# Reshaping a minibinder against the TRUD domain

A methionine sits on a helix of the target, with a proline and a valine nearby and acidic side chains to either side. This patch belongs to the TRUD domain of tRNA pseudouridine synthase D from Psychrobacter arcticus, and a 77-residue minibinder lies across it. Every structure and effect described here is computed rather than measured.

Target sequence: GVPNYFGPQRFGRSGNNIREALSLFARPVPESRPQPNKGKRKRVPREQNSMELSAARSLIFNEILAARVRDGSWNTGLAGEVFNLDGSGSIFASDEIDHTLRARLETGDIHPTAVLWGTSNEKVSGKAAAMETDIVAQSPLLMQLAVGLEQRDIKAQRRALRL

Starting binder: GSEEFRRLLIDLLRNSKPKRIARALRLFYRAIVAQNPGVDPEAAARALLESVAPHIPREAKHQGERFLREVRRWRGR

The predicted pose of the binder on its target:
């Protein structure tokens, strides 16, 4: 298989979508409901910046994948992984990689995943979860993107690390 | 900087659902430990929590205790 990076198109010309995401995240988070005393009552657009949000999630994913390519774990897996079943959108989590899961990884029946960042309801744990958090935590840029996504209640998703 | 880091956390705490506050604290704790090798992890976690405690909603104060328990358990390995 090959590493499942998002390509340059995702980030716009000269990375413009990331700059736009940072600009978006620097603004106050819209209130969750209207307040009568706050002047003109206009609905605040919540999802009109979906390209910027998508670019932010894609950059975080690409950085995690790059780290896992460097250490080989994109292919061999980590304890606590959420795996994607080949050819479908189905996922499952496992605390350990036993000989059965190892064989399925080697045959391409399952693939390791990494996060498309957001508020977590994912079952990733252990070393896999720690790796994703640590990559984000080491980068001020990635921290800003992650915080912005969390403030907007963007739900986390999983993406396979390999094709 | 340090002041921007604190402001980001306070903003996240104010905009997070109560059940996610321990997660927010854990994310920022990991950033502190990653950027300050040699810091005492438990002392750093306690200092972080103390620095932002006024910004944790009253109904979510237990999230601070959950965060500290998670740090202790994680370090026990």
């Amino acid at each position: 298989g090959v590493p499942n990076y998002f390509g340059p198109q995702r980030f716009g010309r000269s990375g413009n979508n990331i700059r736009e995401a940072l600009s978006l995240f620097a603004r106050p988070v819209p209130e969750s409901r209207p307040q009568p005393n706050k002047g003109k009552r206009k609905r605040v657009p919540r999802e009109q910046n979906s390209m910027e949000l998508s670019a932010a999630r894609s950059l975080i994913f690409n950085e995690i994948l790059a780290a896992r390519v460097r250490d080989g774990s994109w292919n061999t897996g980590l304890a606590g992984e959420v795996f994607n079943l080949d050819g479908s959108g189905s996922i499952f989590a496992s605390d350990e990689i036993d000989h059965t899961l190892r064989a399925r990884l080697e045959t391409g029946d399952i693939h390791p995943t990494a996060v498309l960042w957001g508020t977590s309801n994912e079952k990733v744990s252990g070393k896999a979860a720690a790796m994703e958090t640590d990559i984000v935590a080491q980068s001020p840029l990635l921290m800003q993107l992650a915080v912005g996504l969390e403030q907007r209640d963007i739900k986390a998703q999983r993406r396979a690390l390999r094709l | 900087g340090s002041e921007e880091f604190r402001r980001l956390l306070i903003d996240l705490l104010r905009n997070s659902k109560p059940k996610r506050i321990a997660r927010a604290l854990r994310l920022f704790y990991r950033a502190i430990v990653a950027q300050n090798p040699g810091v005492d992890p438990e002392a750093a976690a306690r200092a972080l929590l103390e620095s932002v405690a006024p910004h944790i909603p009253r109904e979510a104060k237990h999230q601070g205790e959950r965060f500290l328990r998670e740090v202790r358990r994680w370090r026990g390995r």

The methionine is Met143. The binder's second helix covers it, while the first helix lies along target Val147 and Gln151.

## Trial 1: A31R

Binder Ala31, in the second helix, rests against target Ala137 and Met143. With arginine there, the design ranks about the same, so the replacement is dropped. Arg31 keeps those contacts and hydrogen bonds to the Ala137 backbone, but binder Gln35 loses its own bond to that backbone, perhaps an even trade.

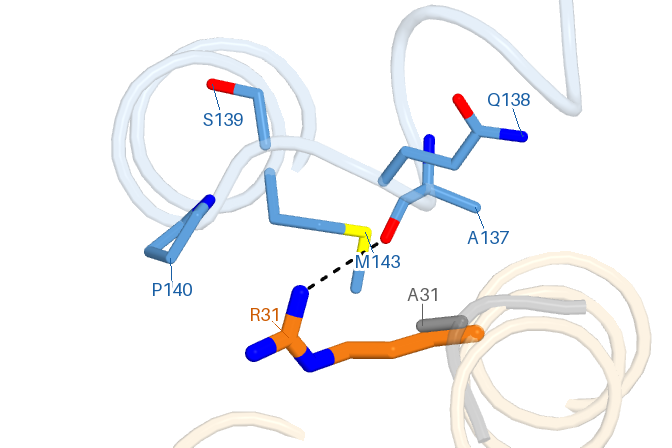
A31R near target Ala137 and Met143, with the old side chain gray, the new one orange and target residues blue. Here and below, any dashes link polar atoms that lie close in one sampled model; the text follows the consensus of the predictions, so the two can differ.

## Trial 2: R30Y

Next door, binder Arg30 touches target Thr133 and forms a salt bridge with Asp134. Tyrosine leaves the ranking essentially unchanged and is not kept. It holds on to Thr133 without the charge pair, which suggests that this bridge is dispensable or offset by new hydrogen bonds elsewhere.

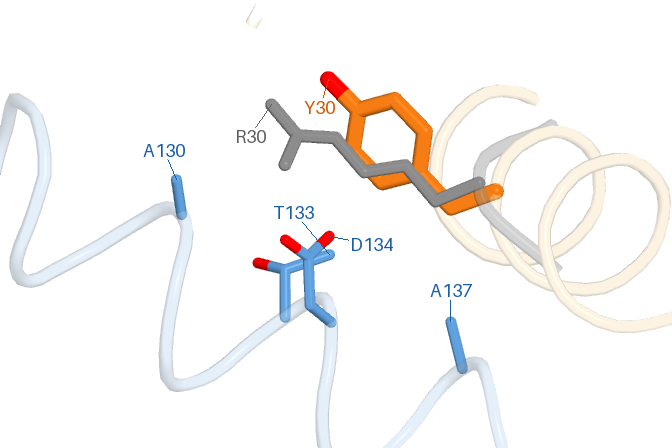
R30Y beside target Thr133 and Asp134.

## Trial 3: N15Q+A31R

Binder Asn15, which meets target Val29 and Gln151 from the first helix, becomes glutamine, while Ala31, over Ala137 and Met143, again becomes arginine. The pair ranks about level with the start, which remains the best design so far. Gln15 touches only Val29, and Arg31 repeats its hydrogen bond trade with Gln35.

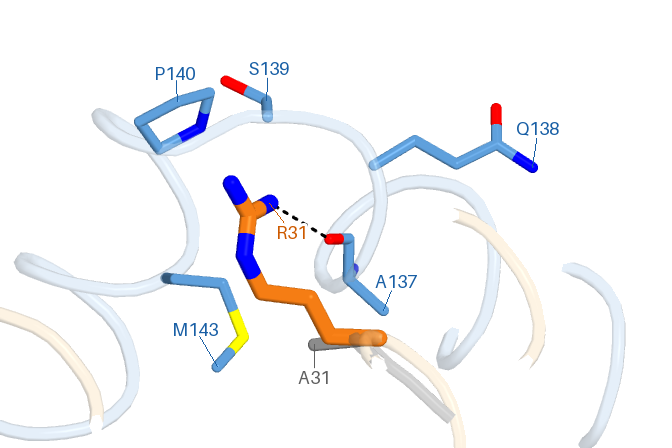
The A31R replacement of this pair, facing target Ala137, Pro140 and Met143.

## Trial 4: L27M

In the second helix, binder Leu27 sits against target Trp117 and Met143. Methionine ranks better and is carried forward. It contacts target Ala146 and Glu150 instead, so its flexible, unbranched chain may settle more easily into this surface.

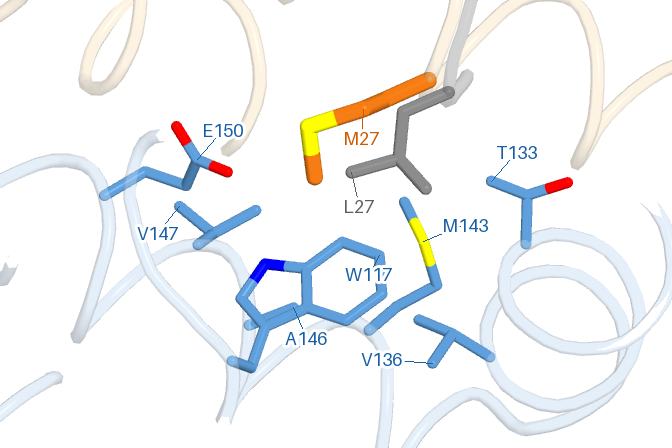
L27M among target Trp117, Met143, Ala146 and Glu150.

## Trial 5: N15V+E59K

Valine replaces binder Asn15, next to target Val29 and Gln151, and lysine replaces Glu59, a loop residue with no lasting target contact. The result ranks far better and becomes the best design so far.

Val15 keeps the same neighbors, while binder Phe5 reaches target Met143, Ala34 meets Gln138, and Arg14 pairs with Glu31. A compact nonpolar side chain plausibly suits Val29 better than an amide does. Lys59 stays off the interface but changes the binder's charge, and the two effects cannot be separated.

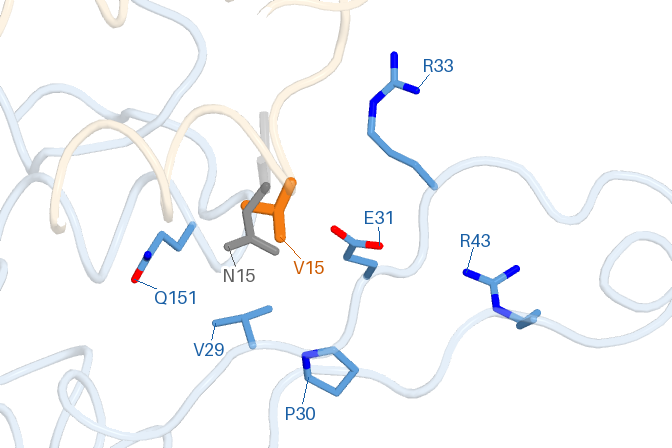
N15V with target Val29, Glu31 and Gln151.

## Trial 6: A24V+M27L+A31R

Three positions in the binder's second helix change. Ala24 has no consistent partner, Met27 touches target Glu150, and Ala31 lies on Ala137 and Met143. This combination ranks better, and all three replacements stay.

The binder shifts its seat. Val24 reaches target Val147, the restored Leu27 meets Val136, Ala137 and Met143, and Arg31 hydrogen bonds to the backbones of Ala137 and Gln138. Carbonyls exposed at a helix end are natural partners for arginine. Since A31R alone made no clear difference, any benefit from it probably depends on the changed surroundings.

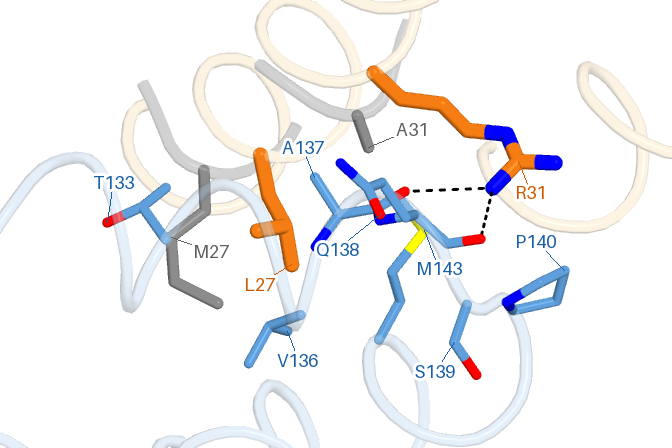
M27L and A31R along target Val136, Ala137, Gln138 and Met143.

## Trial 7: K17L

Binder Lys17, in the loop after the first helix, forms a salt bridge with target Asp153 and bonds to Gln151 through its own backbone. Leucine ranks worse, so lysine stays. The backbone bond survives and Leu17 leans on Gln151, leaving the lost charge pair as the likely cost.

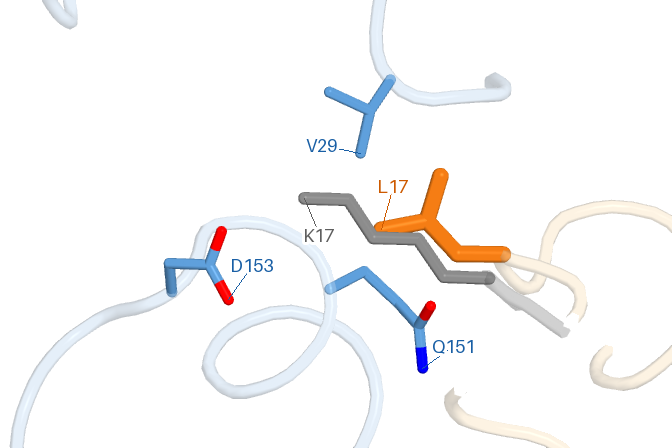
K17L near target Gln151 and Asp153.

## Trial 8: R20L

Binder Arg20, early in the second helix, also pairs with target Asp153. It touches Thr119, Glu150 and Gln151, and hydrogen bonds to the Glu150 backbone. The leucine variant ranks worse and is set aside. Leu20 still lies against Glu150 and Gln151 but makes neither polar interaction, suggesting that shape alone is not enough here.

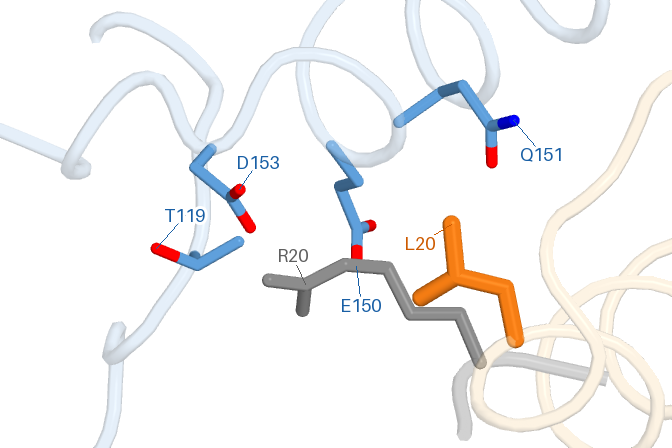
R20L with target Thr119, Glu150, Gln151 and Asp153.

## Trial 9: K17Q+R20L+R31H

Binder Lys17 and Arg20, the partners of target Asp153, change together with Arg31, which grips the backbone of Ala137 and Gln138. The design ranks worse, and nothing is kept. Neither Gln17 nor Leu20 pairs with Asp153, although binder Lys19 steps in, and His31 loses the bond to Gln138. R20L already carries a cost alone, so the share of the other replacements is unclear.

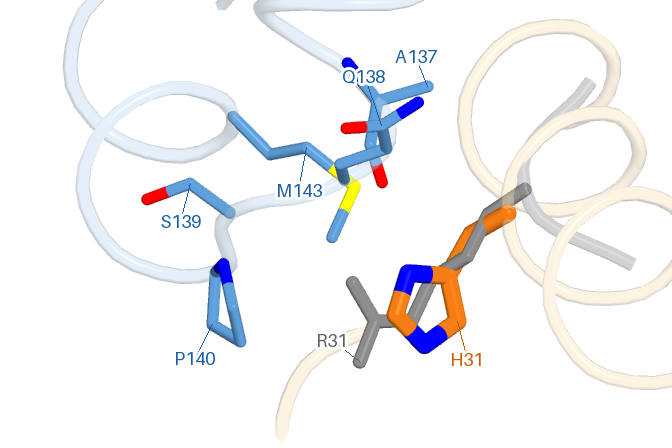
R31H beside target Ala137, Gln138 and Met143.

## Trial 10: L8I+V39S

Binder Leu8, in the first helix, contacts target Pro140 and Gln144, while Val39 sits in a loop without a regular target partner. Isoleucine and serine in their places rank about the same and are not adopted. Ile8 retains only Gln144 and Ser39 stays clear of the target, so a similar hydrophobic residue seems tolerable at position 8.

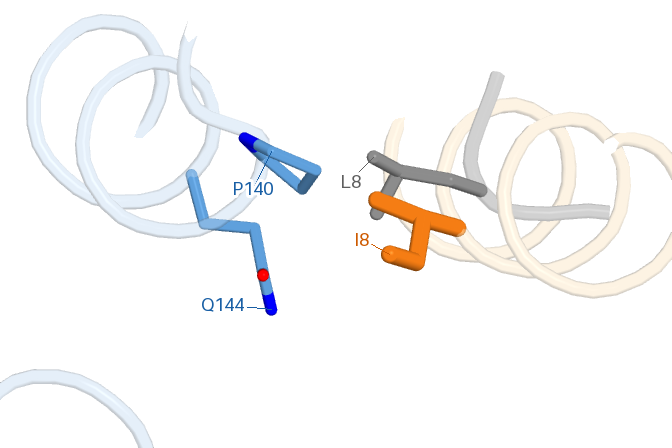
L8I next to target Pro140 and Gln144.

## Trial 11: L8F+V15R+R31Y

This trial alters binder Leu8 on target Pro140 and Gln144, Val15 now on Arg27 and Pro28, and Arg31 at the Ala137 and Gln138 backbone. It ranks far worse and is discarded.

Phe8 adds contact with Met143, Arg15 moves to Ala26 and Gln151, and Tyr31 makes no backbone hydrogen bonds. Binder Val24 also leaves Val147. Extra bulk, lost bonds or a positive charge near target Arg27 could each contribute.

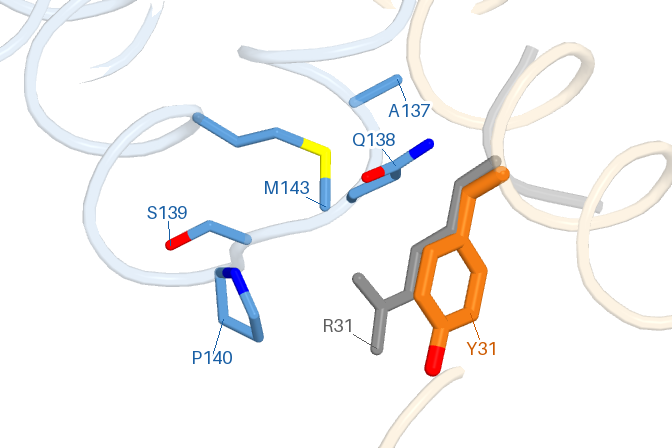
R31Y against target Ala137, Gln138 and Pro140.

## Trial 12: L12F+A45I

Binder Leu12 rests on target Gln144 and Val147 from the first helix, whereas Ala45, in the third, has no stable target contact. With both enlarged, the design ranks worse, and neither replacement is retained. Phe12 touches Val147, Glu150 and Gln151, but the binder shifts and Val15 leaves target Arg27 and Pro28. The ring may be too large, though an indirect effect of Ile45 is possible.

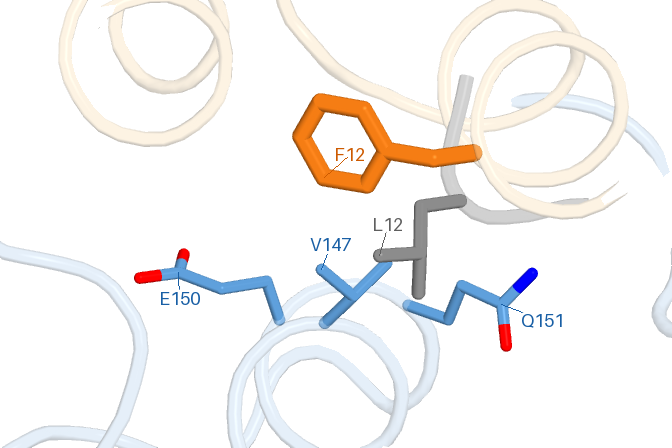
L12F by target Val147, Glu150 and Gln151, with the old binder superimposed on the new pose.

## Trial 13: F28A

Binder Phe28, in the second helix, lies against target Met143. Trimming it to alanine ranks slightly better, making this the best design so far. Ala28 only grazes Met143, binder Phe5 picks up that methionine, and Leu27 loosens its contacts. Relief of crowding is conceivable, but the contacts do not clearly explain the small gain.

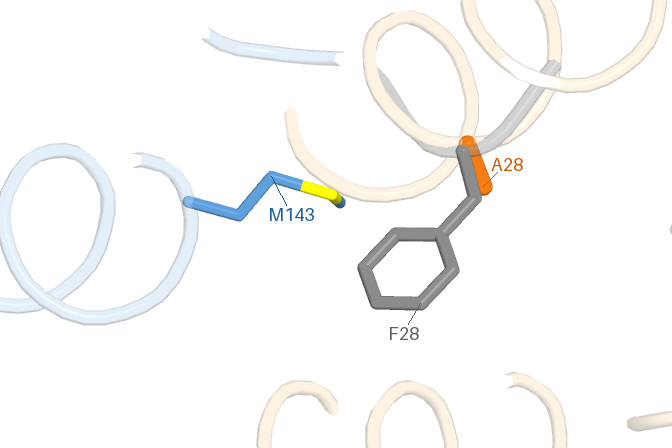
F28A beside target Met143.

## Trial 14: L8E+L27R

Charged residues replace binder Leu8, on target Pro140 and Gln144, and Leu27, which now just brushes the surface around Val136, Met143 and Val147. The variant ranks far worse and is rejected. It has no reliable predicted placement, so no new contacts can be assigned. Burying charge against a largely nonpolar patch is a likely cause, though either replacement could be responsible.

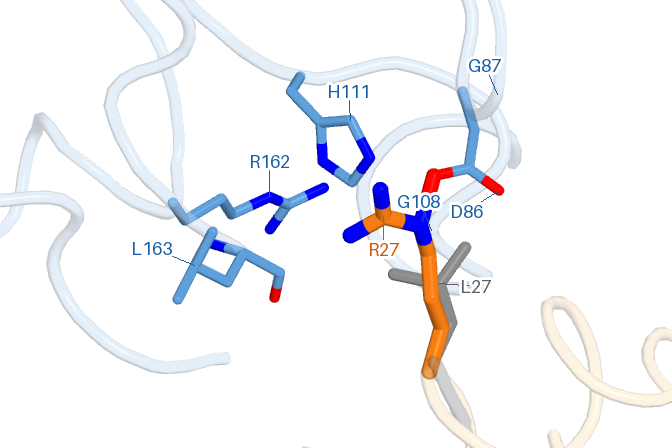
L27R with target Asp86, His111 and Arg162, the old binder overlaid on the new pose.

## The resulting design

The best design overall comes from trial 13. It carries N15V+A24V+F28A+A31R+E59K, ranks far better than the start, and has a confidently predicted interface.

Final binder: GSEEFRRLLIDLLRVSKPKRIARVLRLAYRRIVAQNPGVDPEAAARALLESVAPHIPRKAKHQGERFLREVRRWRGR

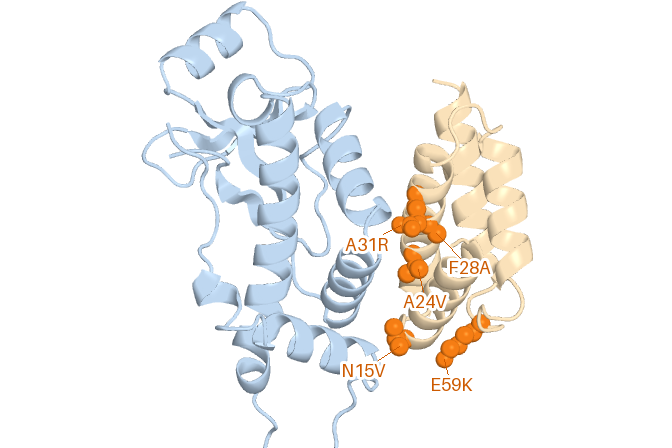
The whole final complex, with the target pale blue, the binder pale orange and side chains that differ from the start as orange spheres.

## What this target wants

The predictions favor a nonpolar center of moderate bulk. Binder Phe5, Leu8, Leu12 and Val24 cover the target helix at Pro140, Met143, Gln144 and Val147, while a compact Val15 meets Arg27 and Pro28. Alanine is enough at binder position 28.

At the edges, they favor long, positively charged side chains: binder Lys17 and Arg20 for target Asp153 and, in the final arrangement, Arg31 for the backbone of Ala137 and Gln138. The salt bridge from binder Arg30 appears less important.

They argue against trading the charges at binder positions 17 and 20 for leucine. Aromatic rings at 8, 12 or 31, arginine at 15, and charges at 8 or 27 also look risky, although those were tried only in combinations.